The target was a CcdB family protein from Hyphomicrobiales, a relative of the bacterial toxin that poisons DNA gyrase.

Target sequence: MSPRTACLSTATGSFDGTVRRPSPENSSYLALELQSDLLDGFNTRVVAPLIPKETIGSHVSRLNPVFTINGIVFVLFTQHLAAVPVTELGDVICNLGRHQDDITAATDFLFQGF

Starting binder, a 78-residue helical miniprotein: DDDEAGKLSKEEKKEMQKENAKSSEKLIKMLKAAENDEAAKAMRRMIRYSLNFFLALAMAAGNEDLVEIYKALLEAAS

Backbone model:
């Protein structure tokens, strides 16, 4: 995060919910960034897969909240989060920050609920 | 001794781990079936990063059941 802006005083520590397409263009799979934007200088990003629900059927668990992105329902596979090189992440698709509570509940359950 | 509120019994944790492993295996099989899809290959690579991370955590914690689960998933994802 650049230290040059006054708005930084209120945004520190928040994950931003950025959804990116993995590096092959036209991927039907997406990746949700779980990393705080304070760490943007790193050469890796912590992400979790977003997989179209239609391709995997009904997989609903407390770890796997669902989101609609551009009319397609995606399942977040929180249990497969990983740090990946930024070179494997491409275009920004959208931001799921308004769903922060659902995403945080899934990550809490992953690390502290079982 | 599974009677504490909000705490899973040992058997419930094992069943949940089994369900998570089935879900992961299904996803891995779907991605492998798309052999000529570069996006599916990239996603499977990301899942392998994740499986290696959690395998290391399971080994550090001495959780033998989880170690075996993650080893099996890594083989499936290879």
């Amino acid at each position: 995060m650049s230290p040059r802006t006054a708005c930084l005083s209120t945004a520190t520590g928040s994950f931003d919910g950025t959804v990116r397409r993995p590096s092959p263009e036209n991927s039907s799979y997406l990746a949700l960034e779980l990393q705080s934007d304070l760490l943007d200088g790193f050469n890796t990003r912590v992400v979790a897969p977003l997989i179209p629900k239609e391709t995997i059927g009904s997989h609903v668990s407390r770890l796997n909240p669902v989101f609609t992105i551009n009319g397609i329902v995606f399942v977040l596979f929180t249990q497969h989060l990983a740090a990946v090189p930024v070179t494997e992440l491409g275009d920004v698709i959208c931001n799921l920050g308004r769903h922060q509570d659902d995403i945080t509940a899934a990550t809490d359950f992953l690390f502290q609920g079982f | 001794d599974d009677d504490e509120a909000g705490k899973l019994s040992k058997e419930e944790k094992k069943e949940m781990q089994k369900e998570n492993a089935k879900s992961s295996e299904k996803l891995i099989k779907m991605l492998k079936a798309a052999e000529n899809d570069e996006a599916a290959k990239a996603m499977r690579r990301m899942i392998r990063y994740s499986l290696n991370f959690f395998l290391a955590l399971a080994m550090a914690a001495g959780n033998e059941d989880l170690v075996e689960i993650y080893k099996a998933l890594l083989e499936a994802a290879s």

The site ran across the target's strands (V47, P49, I51, V84) and neighbouring loops (Y29, F77, Q79 to L81) to its C-terminal end (F109 to F114). No binder was made or assayed; all structures and binding effects here are predictions. Substitutions refer to the binder, and each mutant was compared with the parent sequence, meaning the best design so far.

The first mutant, N to T at position 20 with M to W at position 46, was predicted to bind better and became the parent sequence. In helix 2, methionine had touched the target's V47 and V84. Tryptophan kept both, added P22, A31 and L89, and hydrogen-bonded to E88, suggesting that a broad ring with an NH suited this greasy patch and its acidic rim. T20, in helix 1, packed on target Q79 and may also have contributed.

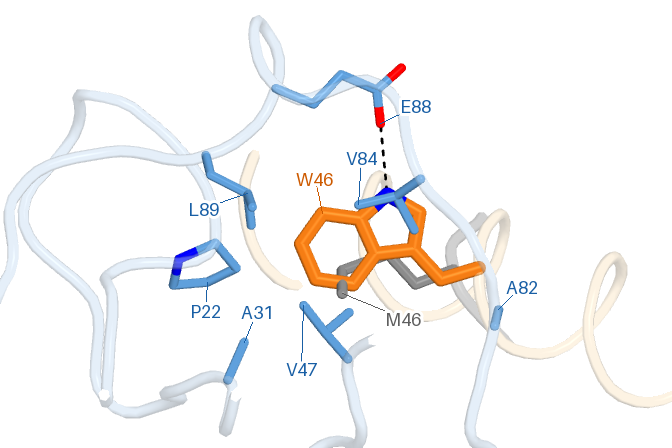
M to W at position 46, with the old side chain gray, the new one orange, and target residues including V47, V84 and E88 blue. Each close-up shows one of several predicted models, with close polar atoms joined by dashes; a bond that most other predictions lack is treated as absent in the text.

With D to M at position 3, L to Y at 8 and L to I at 27, computed binding went down. M3 reached the target's F109, while Y8 found no steady partner. In helix 1, L27 had packed against target I51, I56 and F77; isoleucine, which branches closer to the backbone, missed I56.

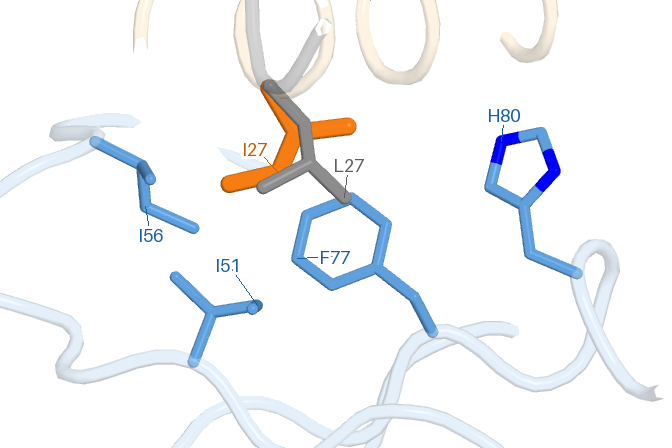
L to I at position 27, near target I51, I56 and F77.

Combining M to Q at position 16, L to A at 27 and L to M at 51 underperformed in silico. Q16 and M51 kept their respective target partners, F109 and H80. The small A27 retained only F77, probably leaving hydrophobic surface uncovered, and the binder's W46 lost its hydrogen bond.

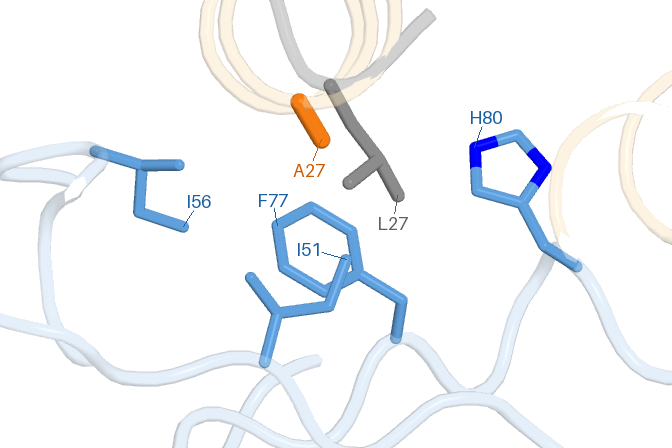
L to A at position 27, beside target I51, I56 and F77.

M to A at position 16 with I to L at 47 was predicted to bind worse. L47 still lay against the target's H80, but A16 no longer reached F109. Although the binder's L8 picked up that ring, it may have been a poor replacement for methionine.

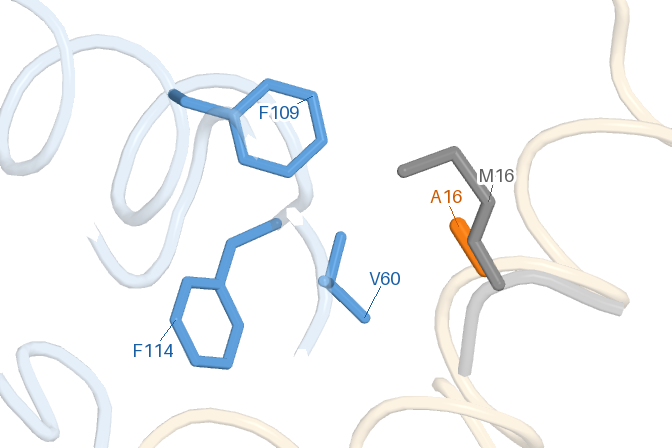
M to A at position 16, with target V60, F109 and F114.

Computed binding fell sharply for M to H at position 16 with S to K at 50, and no reliable complex emerged. In the parent sequence, S50 of helix 2 had nestled against target H80 and hydrogen-bonded to the backbone of Q79 and L81. A long, charged lysine plausibly could not fit there, though H16 might share the blame.

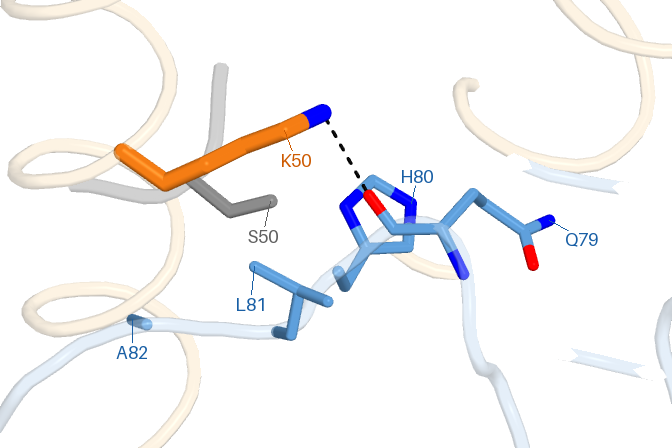
S to K at position 50, by target Q79, H80 and L81.

A mutant carrying L to K at position 27, Y to W at 49 and S to A at 50 was predicted to bind far worse. Its placement was too uncertain to read contacts from. Alanine lacked the serine hydroxyl, and lysine put a charge where leucine had met hydrophobic side chains; either could have been costly, as could a larger ring beside target A82.

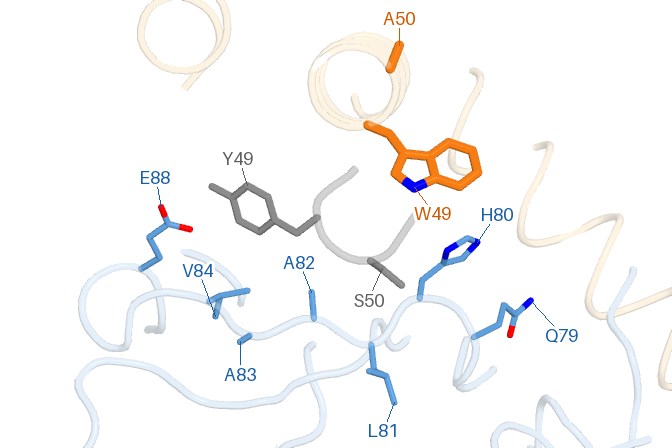
S to A at position 50 and Y to W at 49, laid onto the earlier pose near target Q79 to V84.

Pairing L to F at position 8 with L to F at 27 lowered computed binding. F8 reached the target's F109, and F27 kept I51 and F77 while trading I56 for Y29 and P49. These broader contacts offered no clear explanation for the decline.

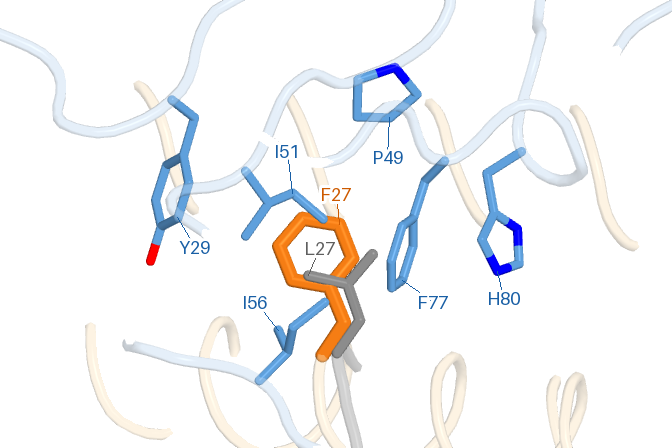
L to F at position 27, among target Y29, P49, I51, I56 and F77.

D to S at position 1, E to P at 4 and Q to D at 17 together outperformed the parent sequence in silico and were carried forward. None gripped the target, with P4 only grazing R62. Elsewhere, the binder's K13 gained a hydrogen bond to the backbone of target G113, and its F54 reached F114. The effect was presumably indirect, perhaps through reduced negative charge or altered shape at the binder's N-terminus.

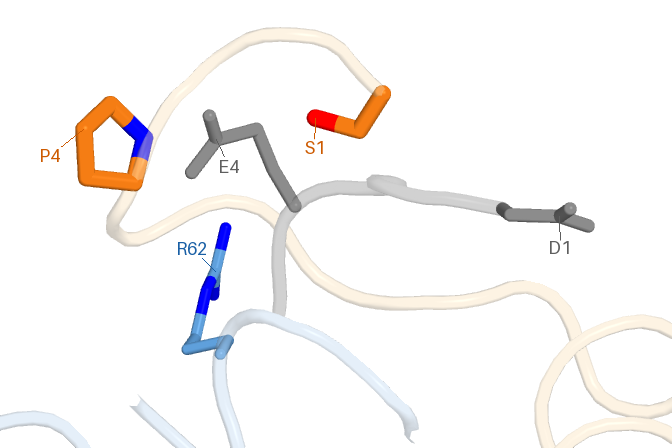
E to P at position 4 and D to S at 1, with the old binder laid onto the new pose and target R62 shown.

Predicted binding worsened with A to T at position 5, F to Y at 54 and Y to L at 70. F54, in helix 2, had sat among the target's L81, L110, F111 and F114. Tyrosine left that cluster and hydrogen-bonded to the Q79 backbone, as though its hydroxyl were unwelcome in so oily a pocket. L70, in helix 3, also lost F114, and T5 made no steady contact.

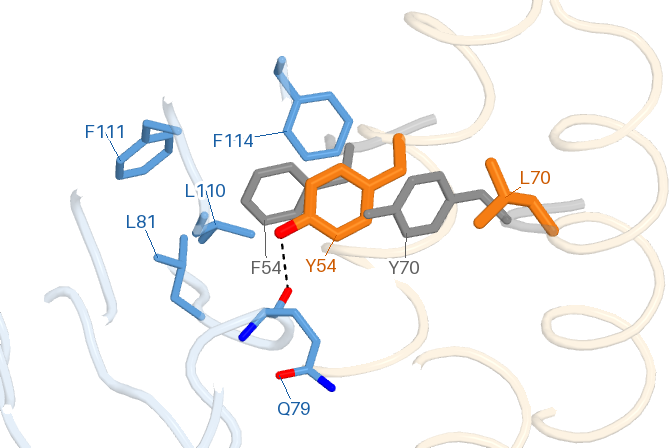
F to Y at position 54 and Y to L at 70, with target Q79, L81, L110, F111 and F114.

Two reversions, S to D at position 1 and W to M at 46, underperformed in silico. Methionine touched target V47, P49 and V84 but gave up P22, A31, L89 and the E88 hydrogen bond. This supported a role for tryptophan, although the bond from the binder's K13 disappeared too.

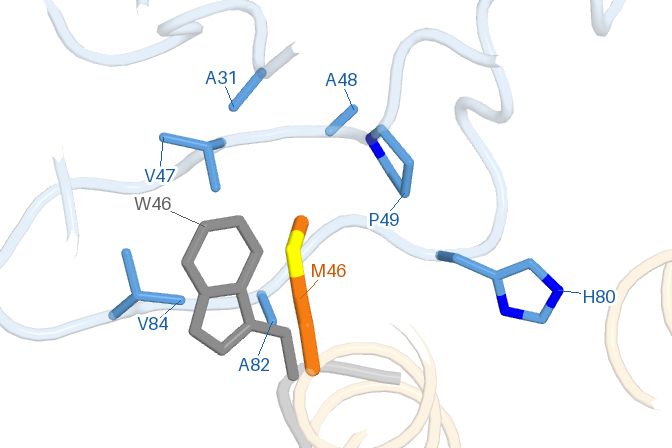
W to M at position 46, over target A31, V47, P49 and V84.

Computed binding stayed about level with S to D at position 23, L to Y at 27 and Y to I at 49, so the parent sequence stood. Y27 kept target I51 and F77 and exchanged I56 for P49 and H80. D23 remained peripheral, and I49 packed on target A82. In this company, at least, position 27 could apparently accept a ring and do without I56.

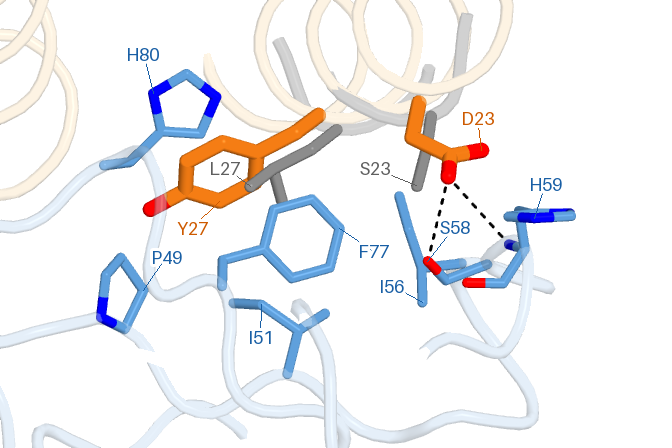
L to Y at position 27 and S to D at 23, near target I51, S58, H59, F77 and H80.

K to V at position 26 with A to Y at 40 was predicted to bind about as well, and was not retained. Valine still touched the target's I56 but lost lysine's hydrogen bond to its backbone, while Y40 packed on S28 and Y29. The binder shifted and its S23 bonded to target N64 and Q79, so gains may have offset losses.

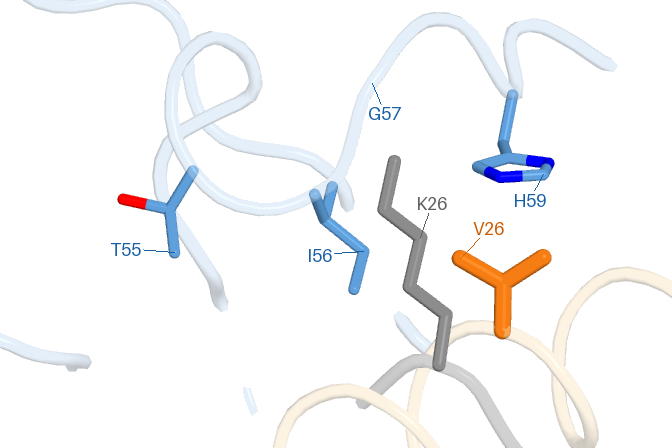
K to V at position 26, beside target T55, I56 and G57.

A to L at position 5, Y to N at 49 and L to M at 57 made little difference in silico and were also set aside. Positions 5 and 49 had only fringe contacts, and methionine preserved leucine's hydrophobic packing on target F111 and F114.

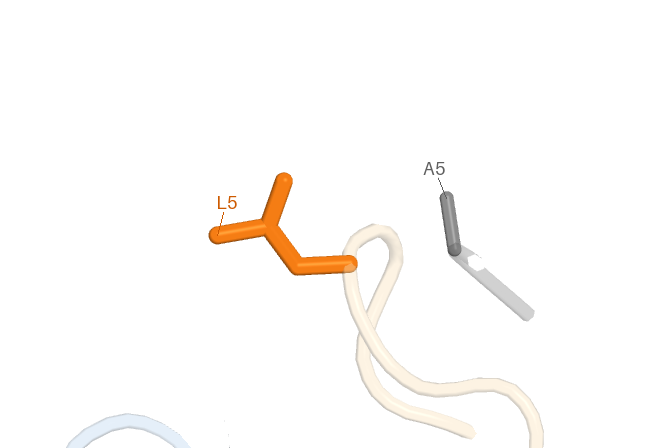
A to L at position 5, with the old binder laid onto the new pose and no target residue close enough to draw.

The mutant with M to L at position 43, F to K at 54 and A to D at 61 was predicted to bind worse. L43 kept target Y29 and P49 and added P22. K54, like tyrosine before it, abandoned the hydrophobic cluster for Q79, a likely cost, and D61 lost alanine's faint touch on F114.

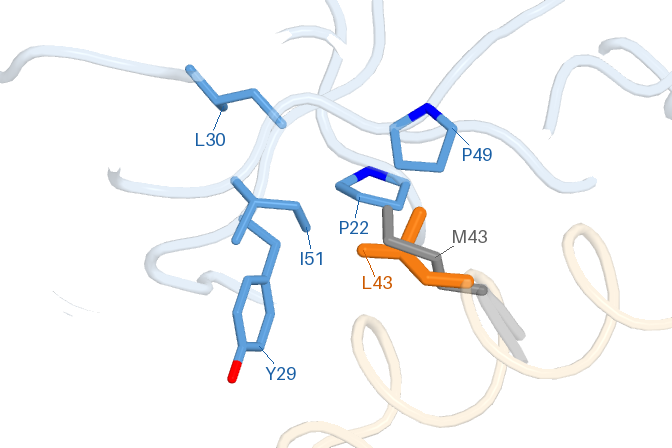
M to L at position 43, against target P22, Y29 and P49.

Computed binding went up with A to Y at position 5, L to M at 8 and A to L at 42, giving a new parent sequence. Y5 had no steady contact, and M8 lay on target F109 as leucine had. In helix 2, L42 reached target E88, which alanine had not, perhaps extending the packing around the binder's W46. The binder's S50 also gained a bond to the H80 backbone.

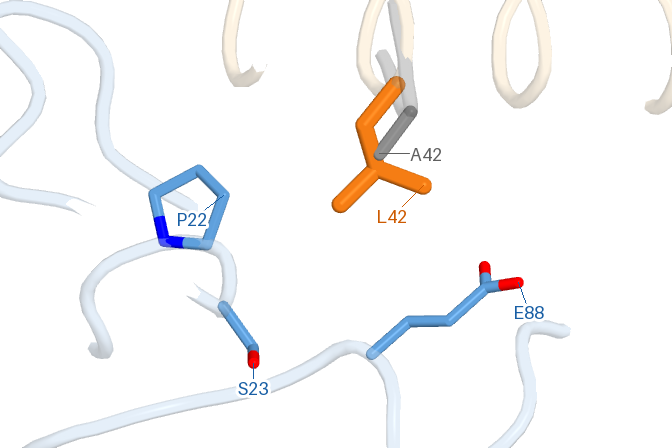
A to L at position 42, near target P22, S23 and E88.

L to W at position 42 with A to D at 61 underperformed by a wide margin in silico. W42 kept target E88 and added S23 and P24, but farther along the helix, L57 lost target F111 and A58 lost F114. The bulky ring may have levered the helix away, or aspartate may have been unwelcome near F114; the two were not separated.

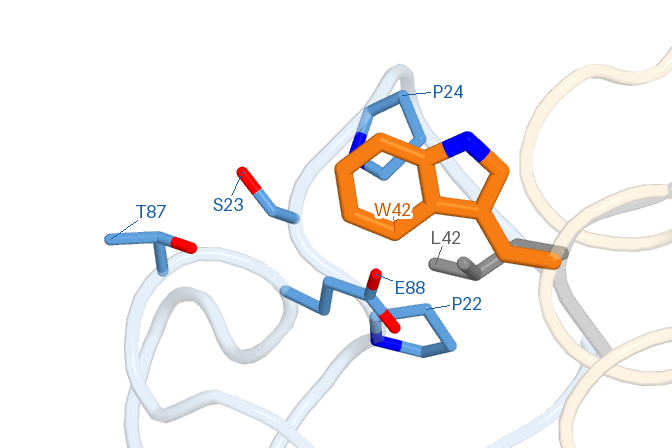
L to W at position 42, with target P22, S23, P24 and E88.

The best design, predicted with a confident interface to bind far better than the start, carried the substitutions S1, P4, Y5, M8, D17, T20, L42 and W46.

Final binder: SDDPYGKMSKEEKKEMDKETAKSSEKLIKMLKAAENDEAAKLMRRWIRYSLNFFLALAMAAGNEDLVEIYKALLEAAS

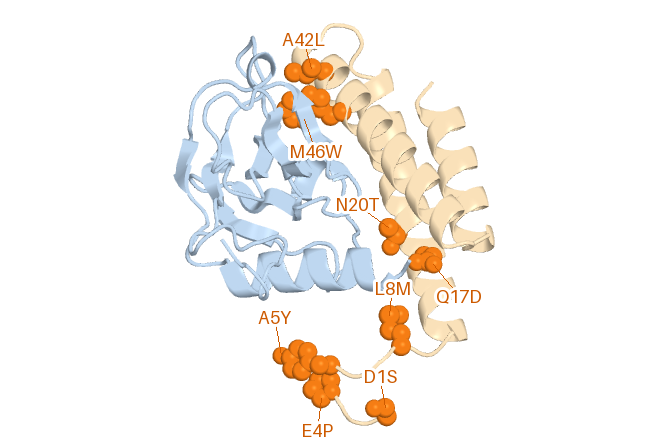
The final complex, target pale blue and binder pale orange, with side chains that differ from the start as orange spheres.

Overall, the predictions favored an interface carried by helix 2: tryptophan at 46 over target V47 and V84 and bonded to E88, a small hydroxyl-bearing serine at 50 against the Q79 to L81 backbone, and phenylalanine at 54 in the L81, L110, F111 and F114 cluster. Around these, they favored leucine at 42, methionine at 16 on target F109, and a sizeable hydrophobic residue, preferably leucine, at 27 on I51 and F77. They argued against replacing S50, polar groups at 54, alanine at 16 or 27, lysine at 27, and tryptophan at 42 with aspartate at 61. Because substitutions always came in groups, each single-position preference remained an inference.